The target was a bacterial DUF1997 domain-containing protein.

Target sequence: MFFNLSSFIRLKSLDGCRLTIGSFPPFLYDSRGGGGIARITFLGDKRLVSLKFDPYEFSIPSLNWRTSKFLGLPIPPGLEINMVLDKLEGTIDRDSGEVLLDFEARFILKIFNFWEFPKLIVSTSLSTGHVVSNLHDIKGQPLNNEEISRLVGVAVIPPTGNMFLDRFLGLPNEAMASLECEIKEGEVL

Starting minibinder sequence: QIDELFEHFMAFRAAWIQLKNAQDNDDDDDDDDERRRRRALRRLRRAYRRLIRLFRRIYRQQRRQ

Structure prediction before any mutation:
């Protein structure tokens, strides 16, 4: 019995991520420990790889005092943003190292476990390319020799209906992510 | 207590907007522009420290329960 040995890709999220909302300064975000395994399909001459992550098996570390800094300081204990992934899928060009992933998630702000705000709906493309928007002009980085990439994306966040959250964040508004990721072809079993 | 939290967040936001406006309008070499930017930065730091102190106070109140 013979099996193909390269059916999966592992993504590990790394330190050095940056996240913004509106014109606020960025959060510096340590996303180490995050990631997941994607099912893959080769396209055409195997230059392009189609990949799809299972949202239930993908981990995104919360933004909290241990993972995130704002204006040079950890964010206050008791302030937390949890992220629930809904979709992460796309392609890798194995020749160029270019990555493009469709990303959908809900971001949920909590304060002291008894103030939970309505979810922020985030839908964007994360890419190693060049992204230009009203507020941002940012570049990703294709997979390098160490299989590390920088994925960038901008989403327009719709209003939540919560008067304080919408006013504080100026919703609808742009959110930007710059994410550091290791993406490796691996064998499972 | 949530109303007080809101006031602190909105004060921080106002201070940030003031700093951003001072930075965006700094197109001449003018001592008044530099002083304005410094004042805005001090206000932002103060607003952020107040927010942090509010979080610490609430945290202490939770521990009593």
């Amino acid at each position: 019995m013979f099996f193909n040995l390269s059916s999966f890709i592992r993504l590990k999220s790394l330190d050095g991520c940056r996240l913004t909302i509106g014109s606020f300064p960025p959060f510096l975000y340590d996303s180490r420990g995050g990631g997941g395994i994607a099912r893959i399909t080769f396209l055409g001459d195997k230059r392009l790889v189609s990949l799809k992550f299972d949202p239930y098996e993908f981990s995104i570390p919360s933004l909290n005092w241990r993972t995130s800094k704002f204006l040079g300081l950890p964010i206050p204990p008791g302030l937390e943003i949890n992220m629930v992934l809904d979709k992460l899928e796309g392609t890798i060009d194995r020749d160029s190292g270019e990555v493009l992933l469709d990303f959908e998630a809900r971001f949920i702000l909590k304060i002291f476990n008894f103030w939970e705000f309505p979810k922020l709906i985030v839908s964007t493309s994360l890419s190693t390319g060049h992204v230009v928007s009203n507020l941002h002009d940012i570049k990703g980085q294709p997979l390098n020799n160490e299989e590390i990439s920088r994925l960038v994306g901008v989403a327009v966040i719709p209003p939540t209906g919560n008067m304080f959250l919408d006013r504080f964040l100026g919703l609808p508004n742009e959110a930007m992510a710059s994410l550091e990721c290791e993406i490796k072809e691996g064998e499972v079993l | 207590q949530i109303d007080e939290l809101f006031e602190h967040f909105m004060a921080f936001r106002a201070a940030w907007i003031q700093l951003k406006n001072a930075q965006d309008n700094d197109d001449d070499d003018d001592d008044d522009d530099e002083r304005r930017r410094r004042r805005a930065l001090r206000r932002l730091r103060r607003a952020y420290r107040r927010l942090i102190r509010l979080f610490r106070r609430i945290y202490r109140q939770q521990r009593r329960q």

All structures and binding outcomes described here were computed, and none was measured in the laboratory.

## Candidate 1: F6E

Binder F6, in the first helix, lay against target F164. With F6E, predicted binding came out stronger than for the starting design, and this candidate became the running best. E6 still touched F164, while binder W16 gained a hydrogen bond to target S23. The contact evidently did not require an aromatic ring, and the position may be exposed enough to suit a charge.

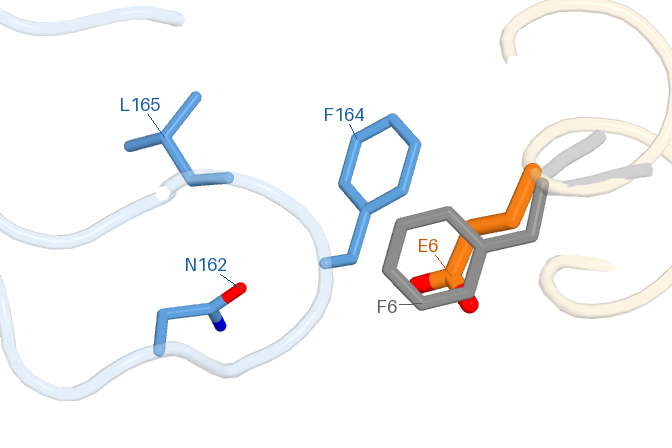
F6E near target N162, F164 and L165, with the old side chain in gray, the new one in orange and target residues in blue. These views use one predicted model apiece and draw its polar contacts as dashes; some don't hold up in repeat predictions, and the text doesn't count them.

## Candidate 2: L5I

Binder L5, in the first helix, contacted target I111 and W115. Per the model, binding after L5I moved neither up nor down, and the running best stood. I5 kept both partners, and binder F9 shifted from target I111 to L79. The patch seemed to accept either aliphatic shape.

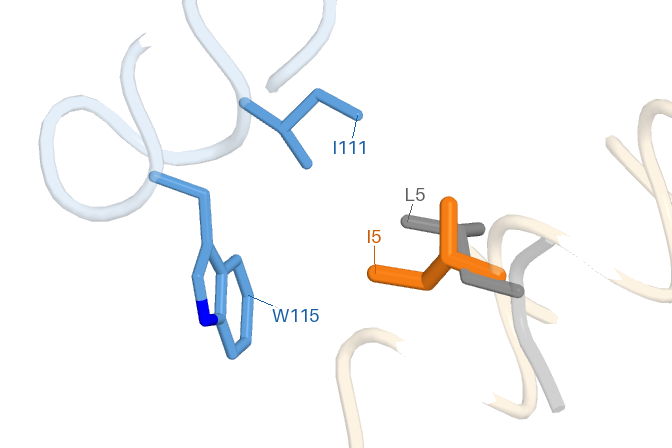
L5I with target I111 and W115.

## Candidate 3: E6P

Binder E6 rested against target F164. Taken on its own, E6P appeared binding-neutral in the prediction and was not retained. P6 touched target W115 instead. Since proline served about as well as glutamate, the earlier gain may have owed more to removing phenylalanine than to adding a charge.

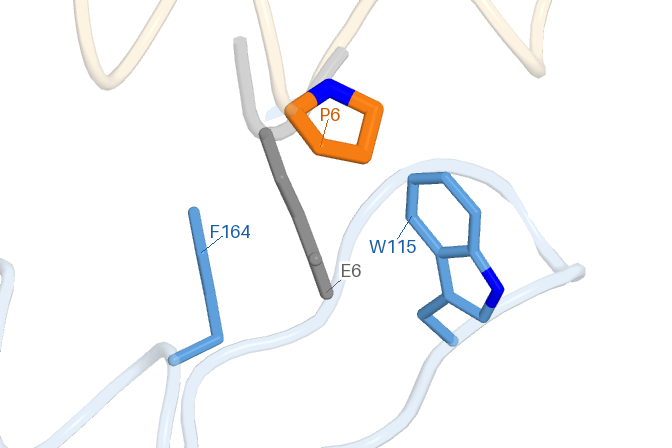
E6P with target W115 and F164.

## Candidate 4: W16M

Binder W16, in the first helix, contacted target S23, F24 and P25 and hydrogen-bonded to S23. With W16M, predicted binding came out about equal to the running best, which was kept. M16 lost the hydrogen bonds and lay against target F24 and F70. Nearby packing loosened, but binder Y48 gained a hydrogen bond to the target P74 backbone, so losses and gains may have balanced.

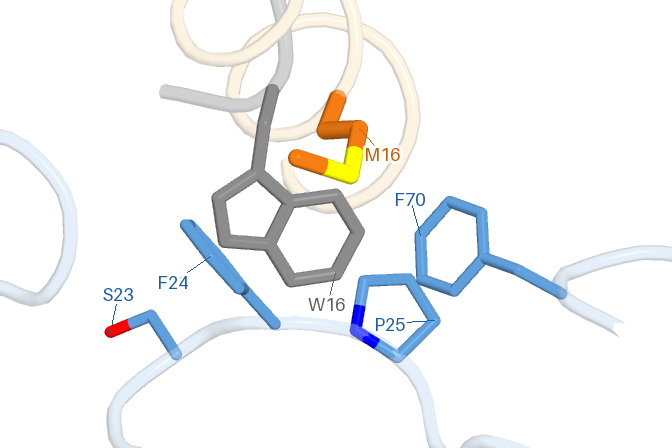
W16M with target S23, F24, P25 and F70.

## Candidate 5: R13D

Binder R13, in the first helix, touched target F24 and F168 and hydrogen-bonded to the backbone of R167 and F168. Modelled binding after R13D stayed level with the running best, and the mutation was dropped. D13 retained only the F168 contact. Despite their apparent fit, the arginine's hydrogen bonds seemed to contribute little net benefit.

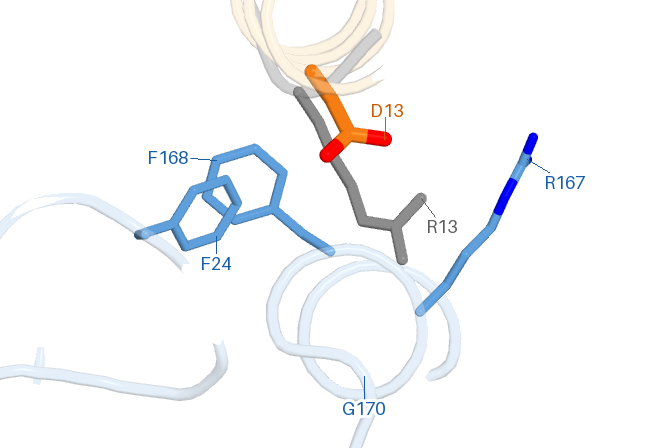
R13D with target F24, R167, F168 and G170.

## Candidate 6: L5N

Binder L5 sat against target I111 and W115. Taken on its own, L5N appeared to disfavor predicted binding strongly and was discarded. N5 made no persistent target contact, and farther along the helix, binder F12 lost target F24 and binder W16 lost its hydrogen bonds to S23. Given the tolerance for isoleucine, this position probably needed a nonpolar side chain to seat the helix.

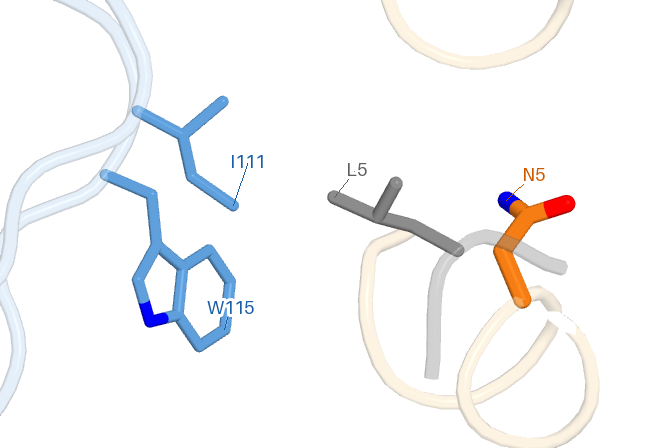
L5N with target I111 and W115.

## Candidate 7: F9Y

Binder F9, in the first helix, contacted target I111, F164 and F168. With F9Y, predicted binding came out far weaker than for the running best, which stood. Y9 left I111 and F164, lay against F24 and F168, and hydrogen-bonded to the F168 backbone. Binder M10 and R13 also lost contacts, although binder E6 gained a salt bridge to target R167. The hydroxyl probably pulled the ring from its hydrophobic seat, a cost the new polar interactions did not repay.

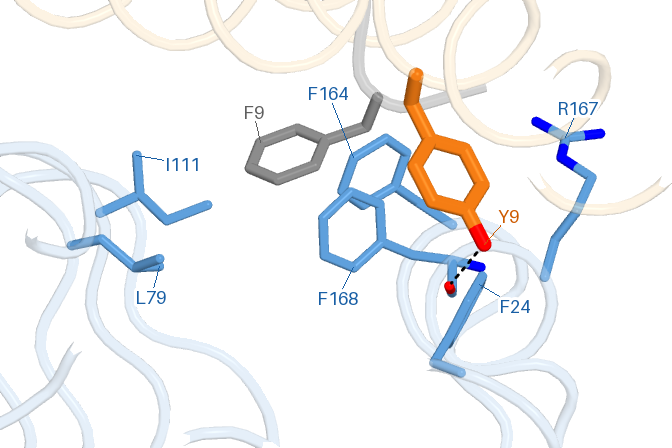
F9Y with target F24, L79, I111, F164, R167 and F168.

## Candidate 8: I2L and F12L

In the first helix, binder I2 touched target W115, and binder F12 contacted target F24, F70, L71 and F168. Per the model, binding after I2L and F12L moved upward, and the pair entered the running best. L2 kept W115, whereas L12 only grazed F70. Binder Y48 gained a hydrogen bond to the target P74 backbone, and binder W16 lost one to S23. Reduced bulk may have let the target loop settle against the second helix, but neither mutation was tested alone, so neither could be credited.

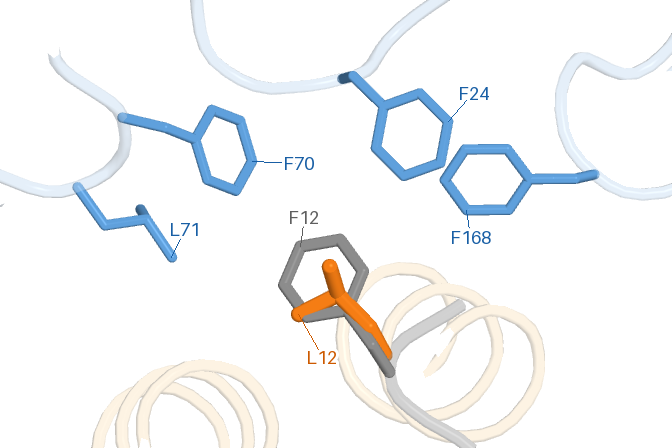
F12L with target F24, F70, L71 and F168.

## Candidate 9: W16N

Binder W16 contacted target S23, F24 and P25 and hydrogen-bonded to the S23 backbone. Taken on its own, W16N appeared to favor predicted binding and was carried forward. N16 kept F24 and the backbone bond and added a hydrogen bond to the S23 side chain, while binder R13 lost its bond to the target F168 backbone. A compact amide plausibly suited this polar spot. Methionine, neutral in an earlier background, had also removed the ring but offered no comparable hydrogen bonding.

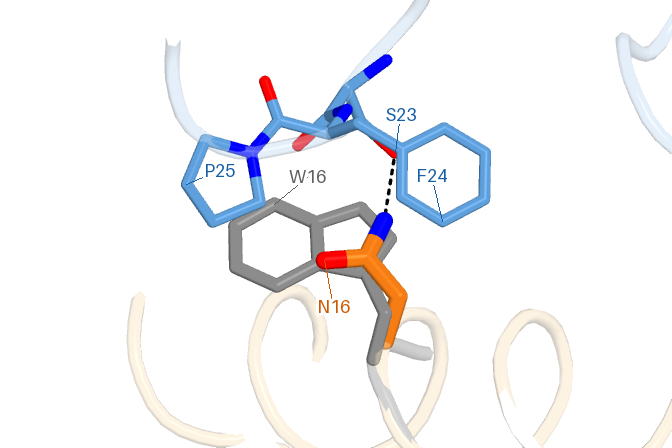
W16N with target S23, F24 and P25.

## Candidate 10: Y59E

Binder Y59, in the second helix, lay against target F112. With Y59E, predicted binding came out about equal to the running best, and the mutation was set aside. E59 still touched F112, suggesting that the aliphatic stem of glutamate sufficed for this contact.

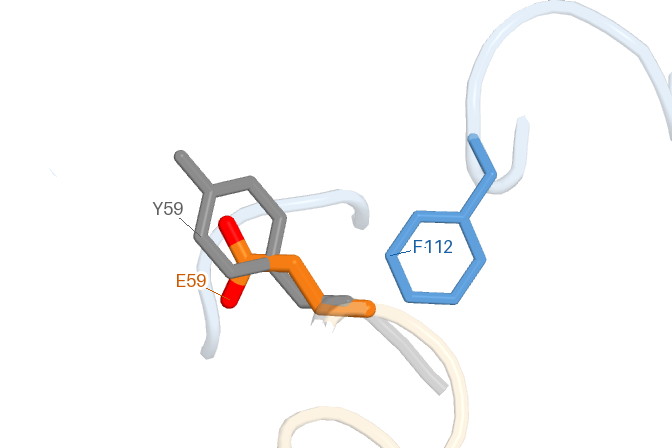
Y59E with target F112.

## Candidate 11: Q62L

Binder Q62, near the end of the second helix, touched target F112 and F114. Modelled binding after Q62L neither rose nor fell, leaving the running best unchanged. L62 contacted only F112. Added hydrophobicity brought no apparent benefit, perhaps because the helix end remained largely exposed.

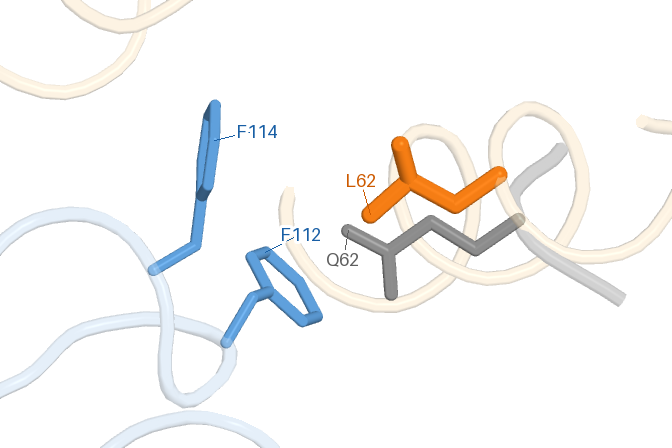
Q62L with target F112 and F114.

## Candidate 12: I52R and I58V

In the second helix, binder I52 contacted target L73 and P76, and binder I58 contacted target F112. Taken together, I52R and I58V appeared binding-neutral in the model and were not adopted. R52 kept both partners and hydrogen-bonded to the target P74 backbone, while V58 touched F112 and F114. The first helix also gained contacts with target F114 and W115. These additions did not explain the flat outcome, and opposing effects of the two mutations could not be excluded.

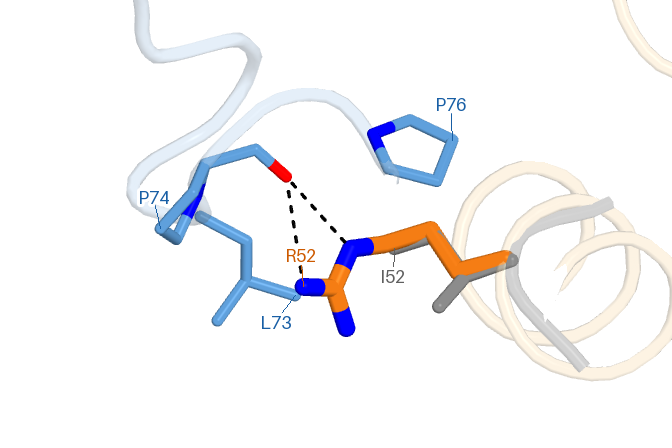
I52R with target L73, P74 and P76.

## Candidate 13: L5I

In the current running best, binder L5 contacted only target W115. With L5I in this background, predicted binding again came out about equal, and leucine was kept. I5 reached both I111 and W115, while binder F9 once more traded target I111 for L79. Nonpolar character seemed to matter more here than branching.

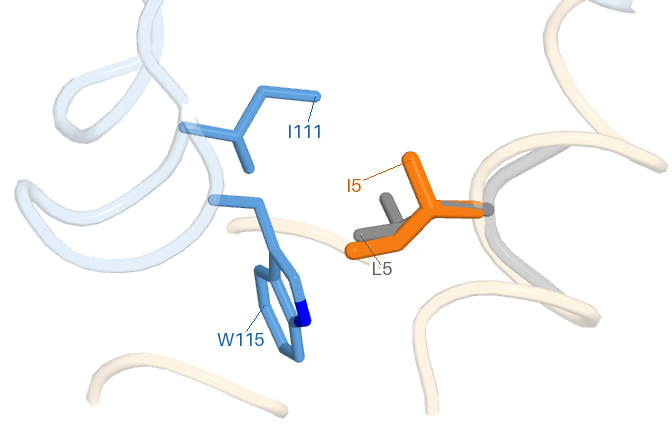
L5I with target I111 and W115.

## Candidate 14: Y48F

Binder Y48, in the second helix, lay against target F70, L71 and L73 and hydrogen-bonded to the backbone of L73 and P74. Per the model, binding after Y48F held steady, and tyrosine was retained. F48 lost those bonds and contacted F70, L73, I75 and P76. Additional nonpolar packing may have compensated for the missing hydroxyl.

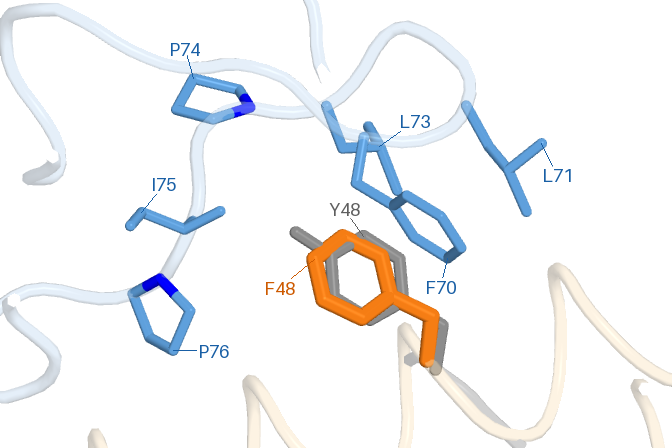
Y48F with target F70, L71, L73, P74, I75 and P76.

## Candidate 15: Y59E and Q62L

Binder Y59 touched target F112, and binder Q62 touched F112 and F114. Taken together, Y59E and Q62L appeared neutral for predicted binding, as each had alone, and neither was kept. Both new side chains preserved their predecessors' partners, consistent with a permissive edge of the interface.

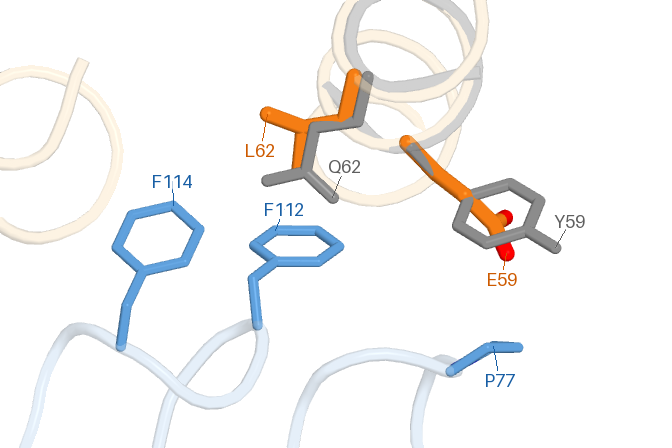
Y59E and Q62L with target P77, F112 and F114.

## Candidate 16: R49I

Binder R49, in the second helix, only brushed target L73. With R49I, predicted binding came out about equal to the running best, which stood. I49 made similarly marginal contact, so the position was probably too peripheral for its chemistry to matter.

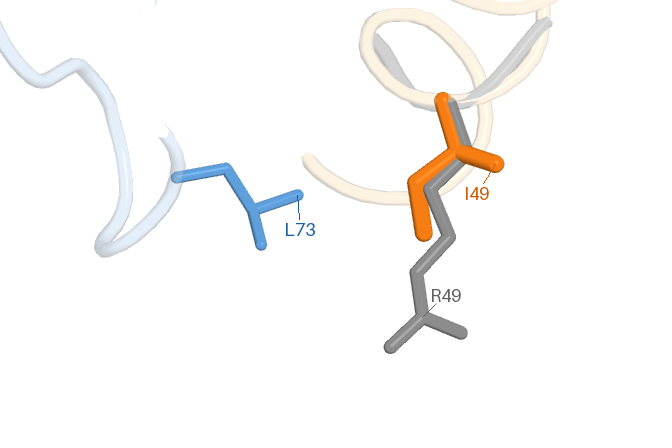
R49I with target L73.

## Final design and target preferences

The best design overall was candidate 9, carrying I2L, F6E, F12L and W16N. Its predicted binding was far stronger than that of the starting design, and its interface was modelled with confidence.

Final sequence: QLDELEEHFMALRAANIQLKNAQDNDDDDDDDDERRRRRALRRLRRAYRRLIRLFRRIYRQQRRQ

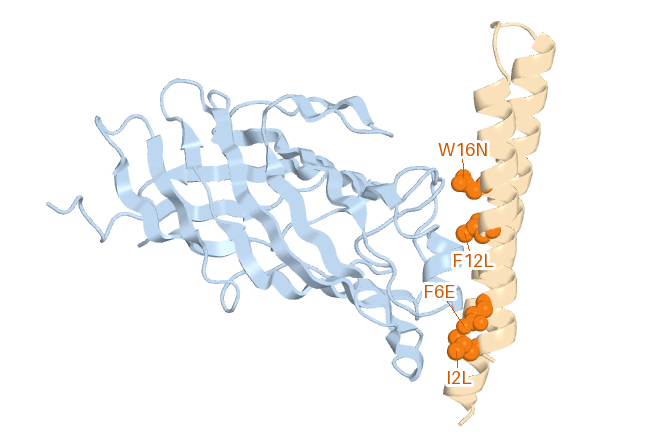
The final complex, with the target in pale blue, the binder in pale orange and side chains that differ from the start as orange spheres.

The predictions favored a hydrophobic core on the binder's first helix: leucine or isoleucine at position 5 against target W115, and phenylalanine at position 9 against target I111, F164 and F168. Around this core they favored glutamate or proline over phenylalanine at binder position 6, asparagine at position 16 beside target S23, and leucines at positions 2 and 12, supported only as a pair.

On the binder's second helix, either tyrosine or phenylalanine at position 48 covered the target loop around F70 and L73. Binder F55 lay against target P76, G78, L79, I111 and F112, but it was never varied, and neither was binder M10 beside target F164 and F168, so their importance rested on contacts alone. Binder positions 13, 49, 59 and 62 tolerated the substitutions tried, as did 52 and 58 jointly.

The predictions argued most strongly against introducing polar groups into the core, as with asparagine at binder position 5 or tyrosine at position 9, even when new hydrogen bonds or a salt bridge formed.